How does an antibody grip a surface where greasy and charged side chains sit side by side? That was the problem posed by this site on subunit D of formylmethanofuran dehydrogenase from Methanothrix. A helix near its C-terminus mixed leucines with arginines, while a nearby loop was rich in acidic residues.

The target sequence: MAVDVKVVTYRDIFQYGAEKMGLHSEEYLRLSASIILDKGDMASLGIAEGGKVLLENELNRIVVNATASADKPHPGLAFMIKSPWSNQLEGDESCPAGASGFRGIRAVVSPSSEGITQMDEILQRLRA

The starting antibody Fv: VH: QVQLVQSGAEVKKPGASVKVSCKGSGYTSDAFLLHWVRQAPGQRLEWIGEILVGGGLTRYNQKFKGRVTLTVDISASTAYMELSSLRSEDTAVYYCARSRKREWGMSIWGQGTLVTVSS VL: DVVMTQSPLSLPVTPGEPASISCRSSQSLVNSRGKNLLNWYLQKPGQSPQLLIYGASNRASGVPDRFSGSGSGTDFTLKISRVEAEDVGVYYCMQVIQDLLTFGQGTKVEIK

Predicted structure:
């Protein structure tokens, strides 16, 4: 089971506060290693609130928690806080932001039994 | 085009501090590691530490922990390395370096900043 | 700490001939995903270092195909199939397996 999504990233004031408390804090992990999915898309994947999902594209793969969106239905559209997790799936920085400001990340979402991708793994990827 | 431009050369006395700047681009749109590396005259490259731009995490070579502080001013697209309690052994060229998004390692380097510590 | 040892430390070369540089680590550089976390850099005279090879064998952007990296575990090699005058400088290997990143001593390549 898989759903194709466009992931829109955004900044969150609570994430900024969590960064001040430390990058390994439970709050920073909760805010950053999470994706907001359309309720219909979550149902199609057979996952409940807080279930783990694999996000994968041609660039990389990560495992994060899924949270159901409270908004009007938006199938195929998902949201993540801009963070080291979402950055793993983003394209090259040489691709400038458009005048209207949003960049999409194309990814496939599927249920996962793997553990949440940890910060140490992301850092090793960035170093290597 | 991604470039890293460092502040100019510094001459310091033992016991002083130095703050080297590294101005770049993409600090607001990407999360990446920015490294600091130094090279004393005739010596190998030596890693000082790293800061995760966009996340604030710092990691330091234990040799420098307690004397080095890495920071980033996101709005100014500028990273800083501050080294305190300078000794003559700290005389070196100091570099900032970062990866490209899909090319790992230190693929983009600043021009270097000579810091001279002498009495 | 992971100690990186390069050989030779000085390598005089004739243009057009091959060159080979060895790098050994005190510990395995293979991560849990089977990748060798070893990078190579070149510092030309008077310049900042530049990345040549990442992950033991992947050429960085703009690096000519006469450069190749190989090796696994603790033993790594950088080869230049035909040395050109612009290849002079000091070559460094660097490990990225640990939280402390360390460079080898450097190998000075110069025209004899």
């Amino acid at each position: 089971m898989a759903v194709d999504v466009k992931v829109v990233t955004y900044r969150d004031i609570f994430q900024y506060g969590a960064e001040k408390m430390g990058l390994h804090s439970e709050e920073y992990l909760r805010l950053s290693a999470s994706i907001i999915l359309d309720k219909g898309d979550m149902a199609s994947l057979g996952i409940a609130e807080g279930g783990k999902v694999l996000l994968e594209n041609e660039l990389n793969r990560i495992v994060v928690n899924a949270t159901a969106s409270a908004d009007k239905p938006h199938p195929g559209l998902a949201f993540m806080i801009k963070s080291p997790w979402s950055n793993q799936l983003e394209g090259d920085e040489s691709c400038p932001a458009g005048a209207s400001g949003f960049r999409g990340i194309r990814a496939v979402v599927s249920p996962s039994s793997e553990g949440i991708t940890q910060m140490d793994e992301i850092l090793q990827r960035l170093r290597a | 085009q991604v470039q890293l431009v460092q502040s100019g050369a510094e001459v310091k006395k033992p016991g002083a501090s130095v703050k080297v700047s590294c101005k770049g681009s993409g600090y607001t749109s990407d999360a990446f590691l920015l490294h600091w590396v130094r090279q004393a005259p005739g010596q190998r490259l030596e890693w000082i530490g790293e800061i995760l731009v966009g996340g604030g995490l710092t990691r330091y070579n234990q040799k420098f922990k307690g004397r080095v502080t890495l920071t980033v001013d996101i709005s100014a697209s500028t990273a800083y390395m501050e080294l305190s309690s300078l000794r003559s052994e700290d005389t070196a060229v100091y570099y900032c370096a970062r990866s490209r998004k899909r090319e790992w390692g230190m693929s983009i380097w600043g021009q270097g900043t000579l810091v001279t510590v002498s009495s | 700490d992971v100690v990186m040892t390069q050989s030779p430390l000085s390598l005089p070369v004739t243009p057009g001939e091959p060159a080979s540089i060895s790098c050994r680590s005190s510990q395995s550089l293979v991560n849990s995903r089977g990748k060798n976390l070893l990078n190579w850099y070149l510092q030309k005279p008077g310049q900042s270092p530049q990345l040549l090879i990442y992950g033991a064998s992947n050429r960085a952007s703009g690096v000519p195909d006469r450069f190749s990296g190989s090796g696994s575990g603790t033993d790594f090699t950088l080869k230049i199939s035909r040395v050109e005058a612009e290849d002079v400088g000091v070559y460094y290997c660097m490990q990225v397996i640990q939280d402390l990143l360390t460079f080898g001593q450097g190998t000075k390549v110069e025209i004899k």

Residues were numbered sequentially along each chain. All structures and binding outcomes were computational predictions, and none was measured. Each design was compared with the parent sequence, the best one up to that point, and only improvements were carried forward.

## Design 1

The binder with heavy-chain T28V/L57V/S99L was a weaker predicted hit than the parent sequence. L57, in CDR-H2, had rested against target L23 and L123, whereas the other two positions only grazed the target. The shorter valine may have loosened that packing, but the variant had no reliable pose, and the three effects could not be separated.

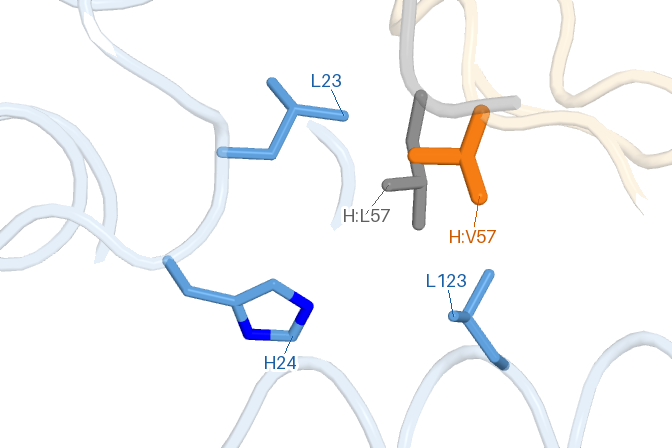
Heavy-chain L57V near target L23, H24 and L123, with the old side chain gray, the new one orange and target residues blue. The close-ups each come from a single predicted structure, whose polar contacts are dashed; the discussion ignores those that don't recur across predictions.

## Design 2

Heavy-chain K101P rendered the binder less potent in the prediction. This CDR-H3 lysine had lain against target E90 and G91, forming a salt bridge with E90. Proline removes the charge and constrains the backbone, and either could explain why no convincing pose emerged.

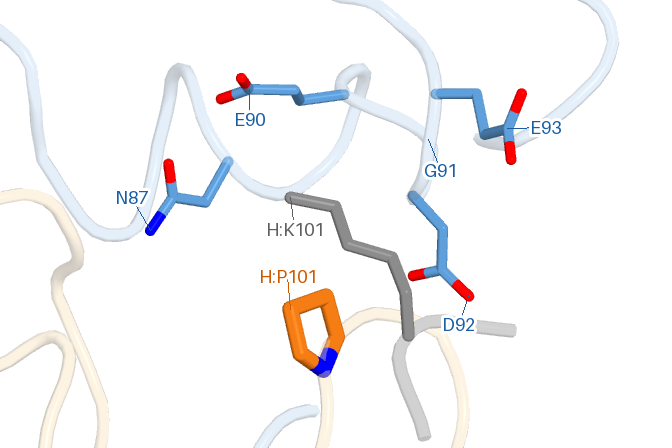
Heavy-chain K101P beside target N87 and E90 through E93.

## Design 3

For heavy-chain E50D, the computed verdict was strongly detrimental. The CDR-H2 glutamate had pressed against target R127 and formed a salt bridge with it, while the variant could not be placed reliably. Aspartate keeps the charge but is one methylene shorter, so reach probably mattered.

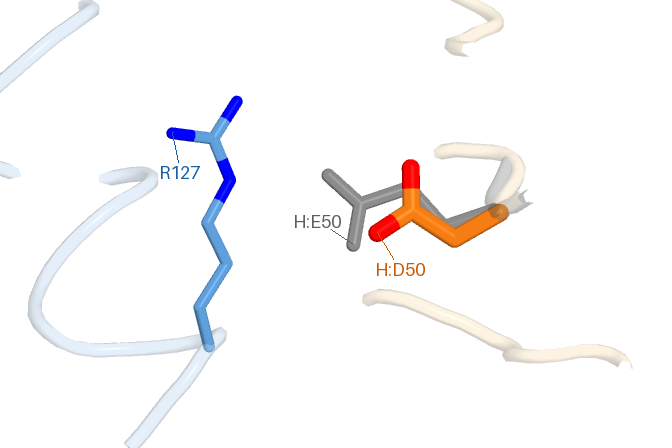
Heavy-chain E50D with target R127.

## Design 4

Heavy-chain G56Y/R98K/K101Y gave a far weaker predicted hit, with an uncertain pose. In CDR-H3, R98 had paired with target E93 and K101 with target E90, while G56 in CDR-H2 had only brushed target L23. Disturbed charge pairing with the acidic loop was a plausible cause, although the bulk replacing glycine could also have contributed.

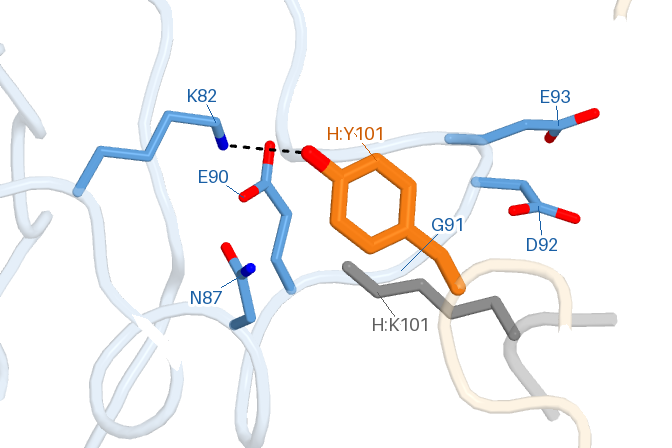
Heavy-chain K101Y near target K82, N87 and E90 through E93.

## Design 5

Heavy-chain L33W left the binder neither more nor less potent in the model. The CDR-H1 leucine had touched target L123, L126 and R127. In a different pose, tryptophan kept the latter two contacts and hydrogen-bonded to the backbone of target L126. The new bond may have offset the lost packing, and the parent sequence kept its leucine.

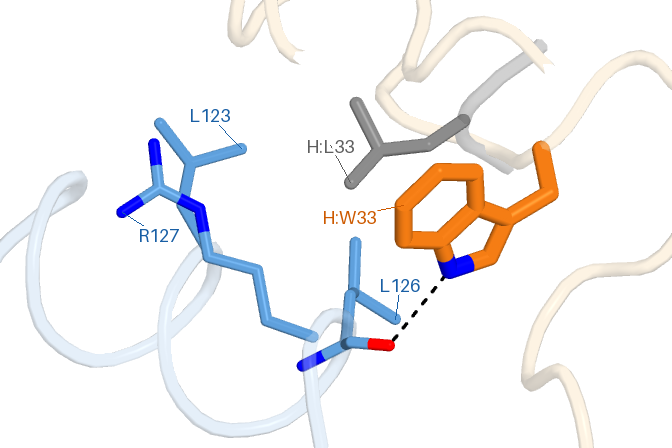
Heavy-chain L33W with target L123, L126 and R127.

## Design 6

For light-chain R33K, the predicted verdict was beneficial. The CDR-L1 arginine had formed a salt bridge with target E121, but also sat near the positive target residues R61 and R125. Lysine lay against E121 with neither the bridge nor those close like charges, so reduced repulsion may have outweighed the lost pairing.

Elsewhere, light-chain N39 gained a hydrogen bond to the backbone of target R127, while heavy-chain L33 lost its packing against that residue. This design became the parent sequence.

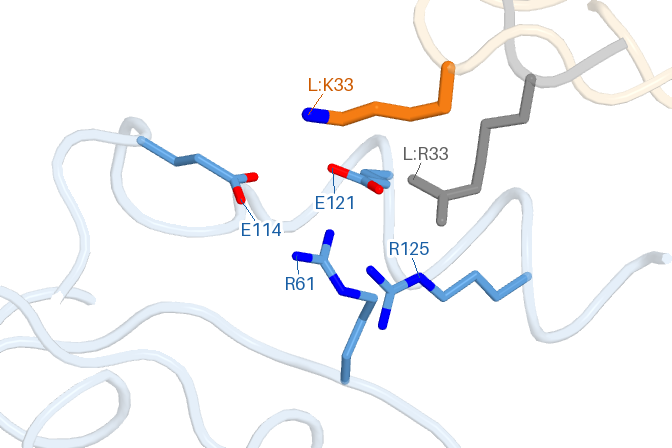
Light-chain R33K among target R61, E114, E121 and R125.

## Design 7

The binder with heavy-chain H35D/L52Y/K101W was a much weaker predicted hit. In the new parent sequence, heavy-chain K101 hydrogen-bonded to target N87 and, through its own backbone, to target D92. The other two positions made only glancing contacts. Two large aromatics and a new charge may have been hard to accommodate, but no dependable pose showed how.

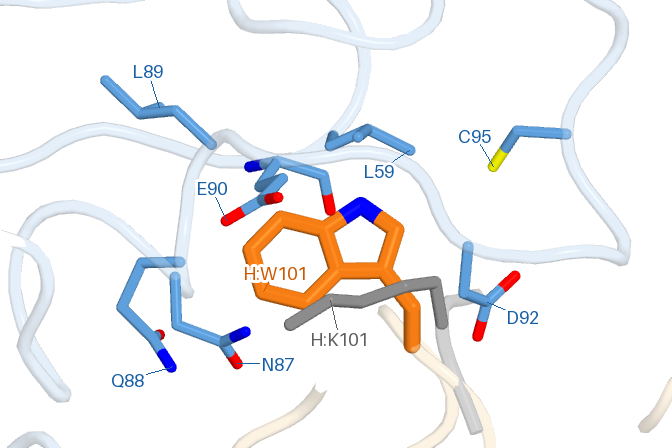
Heavy-chain K101W, overlaid on the parent pose, near target N87, E90 and D92.

## Design 8

Light-chain N31W/K33Y/V96D rendered the binder far less potent in the prediction, with no trustworthy pose. In CDR-L1, N31 had hydrogen-bonded to target Q124 and K33 had touched target E121. In CDR-L3, V96 had nestled against target R127 and A128. Crowding by the rings or burial of the aspartate might each have been costly.

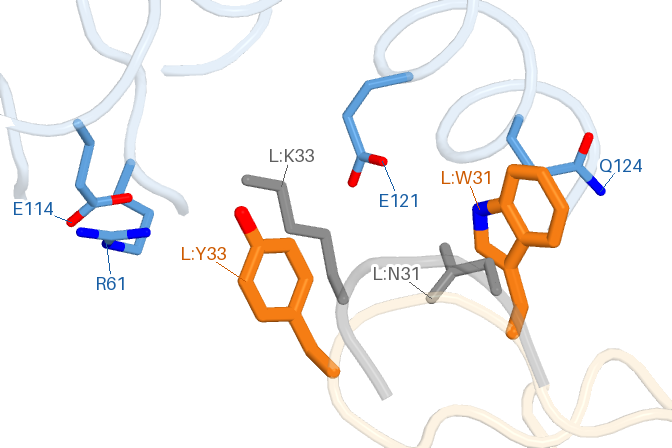
Light-chain N31W/K33Y near target R61, E114, E121 and Q124.

## Design 9

Heavy-chain S99F was computed to be strongly detrimental. This small CDR-H3 serine had only skimmed target L126, so lost contacts hardly explained the result. The variant's pose was unresolved, but a reasonable inference was that a phenyl ring had no room there.

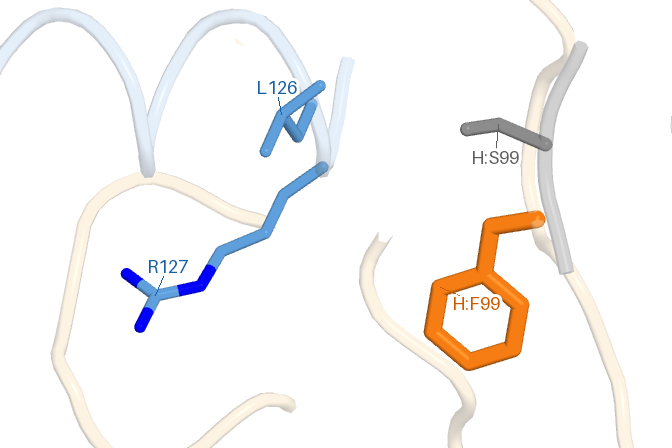
Heavy-chain S99F, overlaid on the parent pose, beside target L126 and R127.

## Design 10

Heavy-chain S29F/G55L/K101N produced a far weaker predicted hit that could not be positioned with confidence. S29 in CDR-H1 and G55 in CDR-H2 had lightly touched target K82 and L23, respectively. Asparagine may have been too short to reproduce the lysine's bonds to target N87, though the two added hydrophobic groups remained suspects too.

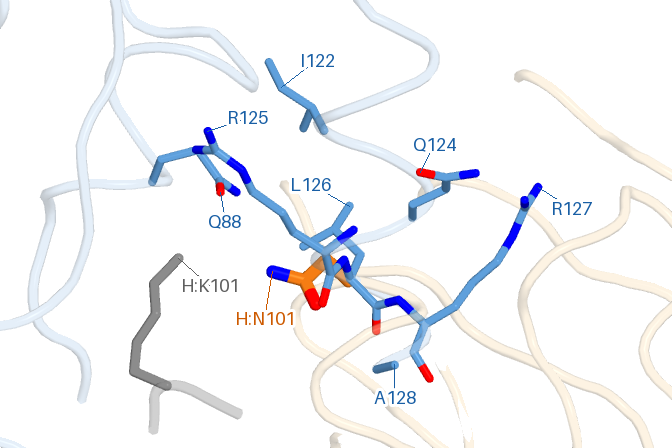
Heavy-chain K101N, overlaid on the parent pose, with target Q88, I122 and Q124 through A128.

## Design 11

Light-chain K33Y/N39Y/V96I made the binder much less potent in the model. The replaced residues had supplied, in order, contact with target E121, a hydrogen bond to the backbone of target R127, and packing against target R127 and A128. Larger side chains may have crowded the target's C-terminus, but there was no reliable pose to confirm it.

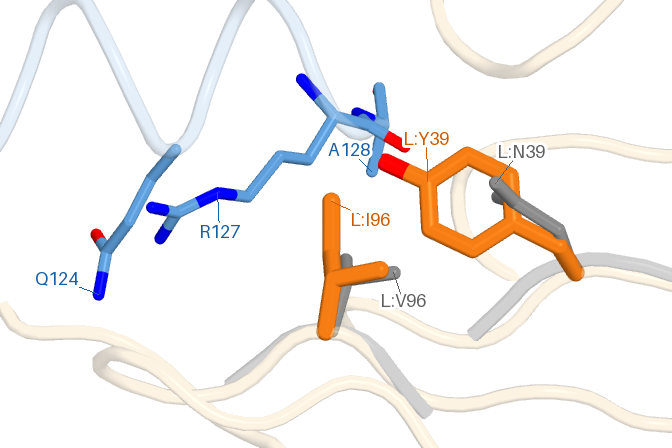
Light-chain N39Y/V96I, overlaid on the parent pose, near target Q124, R127 and A128.

## Design 12

For heavy-chain K101L, the predicted verdict was strongly detrimental, and the pose was uncertain. Leucine offers hydrocarbon but lacks the amino group that let lysine bond to target N87 beside the acidic loop. Together with the proline result, this suggested that the position needed a positive, hydrogen-bonding tip.

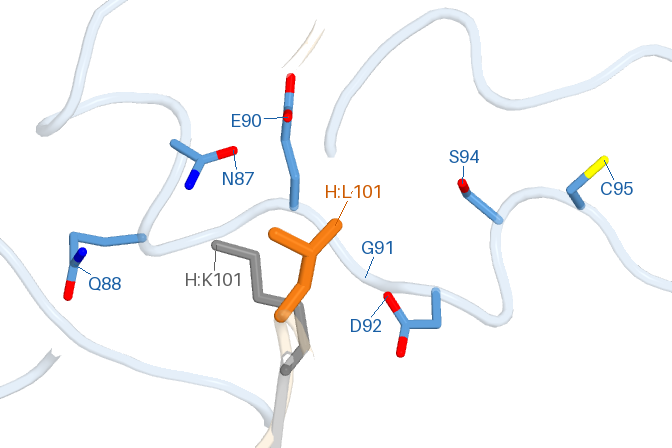
Heavy-chain K101L near target N87, E90, G91 and D92.

## Design 13

The binder with heavy-chain R102K was a weaker predicted hit than the parent sequence. This CDR-H3 position still touched target L59 but lost its salt bridge with target E58, perhaps because lysine lacks arginine's reach and broad charged head.

The heavy chain gained packing against target H24, E90 and L123, while the light chain lost contact with target E121 and hydrogen bonds to target Q124 and R127. Even a conservative substitution apparently shifted the wider interface.

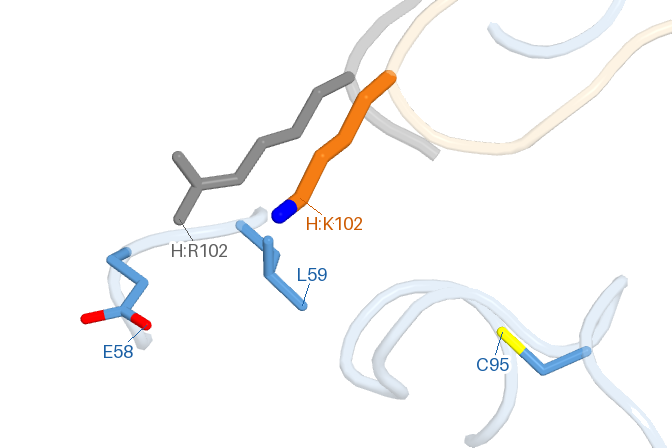
Heavy-chain R102K with target E58, L59 and C95.

## Design 14

Light-chain N39D rendered the binder far less potent in the prediction, leaving no convincing pose. The CDR-L1 asparagine had hydrogen-bonded to the backbone of target R127. Aspartate has nearly the same shape but cannot donate that kind of bond, so it probably set a negative charge against a carbonyl oxygen.

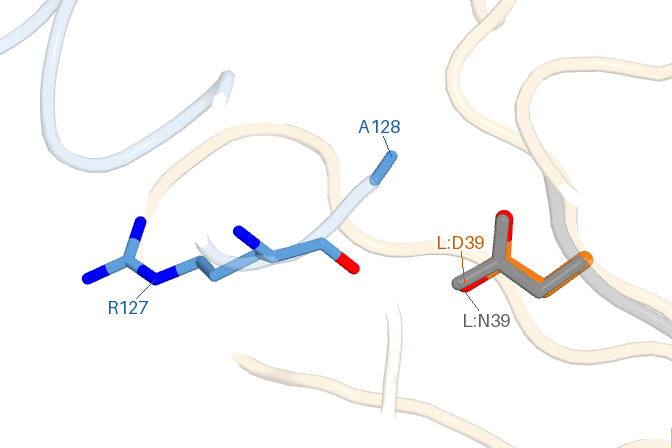
Light-chain N39D, overlaid on the parent pose, beside target R127 and A128.

## Design 15

For heavy-chain A31Y, the computed verdict was beneficial. The CDR-H1 alanine had packed only against target N87. Tyrosine spread across target K82, S83, P84 and N87, and its backbone hydrogen-bonded to N87. The ring seemed to cover a surface that a methyl group could not.

Heavy-chain L33 and E50 also gained packing against target R127, as did heavy-chain L57 against target H24. Packing with target D92 and E121 and a hydrogen bond to target Q124 were lost. This design, still carrying light-chain R33K, became the parent sequence.

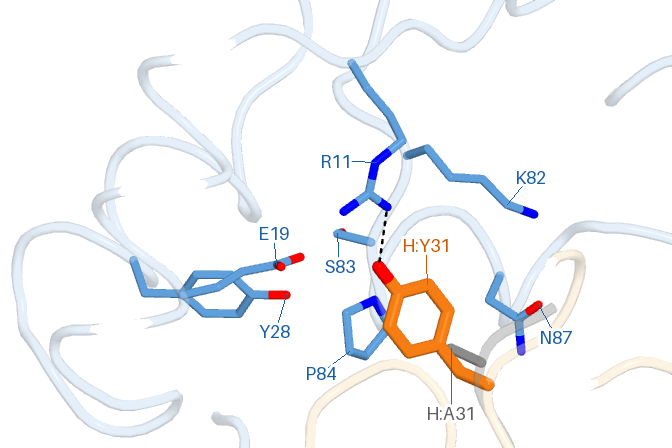
Heavy-chain A31Y near target E19, K82, S83, P84 and N87.

## Design 16

The binder with heavy-chain G55D/W104G and light-chain D99L was a stronger predicted hit, and all three substitutions were kept. Where glycine had grazed target L23, heavy-chain D55 hydrogen-bonded to target H24 and Y28, despite lying against the like-charged target E19. Heavy-chain G104, in CDR-H3, traded tryptophan's packing against target A128 for faint contacts along the C-terminus. Light-chain L99, in CDR-L3, just reached target R127, where aspartate had made no steady contact.

Heavy-chain Y31 gained packing and a hydrogen bond with target E19, and heavy-chain L52 met target M119, while some contacts with target L123, R127 and A128 disappeared. The new hydrogen bonds offered a plausible explanation, but no single substitution could be credited.

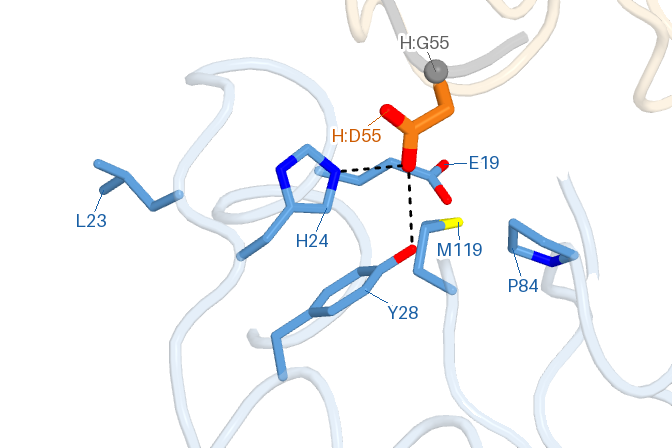
Heavy-chain G55D near target E19, L23, H24 and Y28.

## What the predictions favored

Design 16 was the best overall, with far better predicted binding than the start and a confidently modelled interface. It carried heavy-chain A31Y/G55D/W104G and light-chain R33K/D99L.

Its sequence: VH: QVQLVQSGAEVKKPGASVKVSCKGSGYTSDYFLLHWVRQAPGQRLEWIGEILVGDGLTRYNQKFKGRVTLTVDISASTAYMELSSLRSEDTAVYYCARSRKREGGMSIWGQGTLVTVSS VL: DVVMTQSPLSLPVTPGEPASISCRSSQSLVNSKGKNLLNWYLQKPGQSPQLLIYGASNRASGVPDRFSGSGSGTDFTLKISRVEAEDVGVYYCMQVIQLLLTFGQGTKVEIK

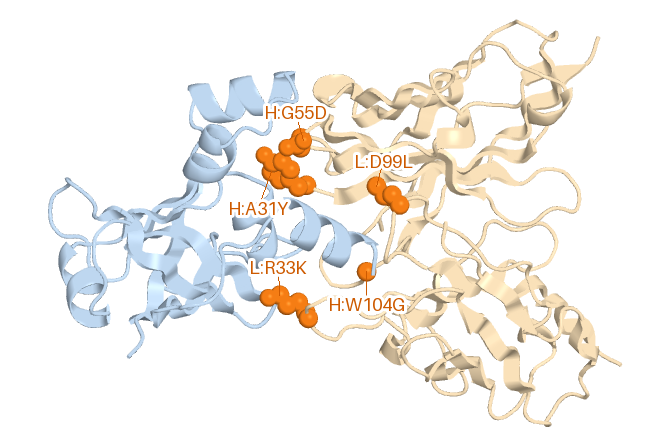
The whole final complex, with the target pale blue, the binder pale orange and side chains that differ from the start as orange spheres.

So what did this target want? Along its C-terminal helix, the predictions favored hydrophobic packing from heavy-chain L33 and L52 and light-chain V96. Target R127 called for a full-length glutamate at heavy-chain 50 and an amide at light-chain 39. The acidic loop suited lysine at heavy-chain 101, while arginine was preferred at heavy-chain 102 and lysine at light-chain 33. Tyrosine at heavy-chain 31 covered the patch around target P84, and aspartate at heavy-chain 55 was supported only as part of a combination.

The predictions argued against a bulky ring at heavy-chain 99, an uncharged residue at heavy-chain 101 and an acid at light-chain 39. They also warned against treating side chains of equal charge as interchangeable, since length and shape appeared to matter as well.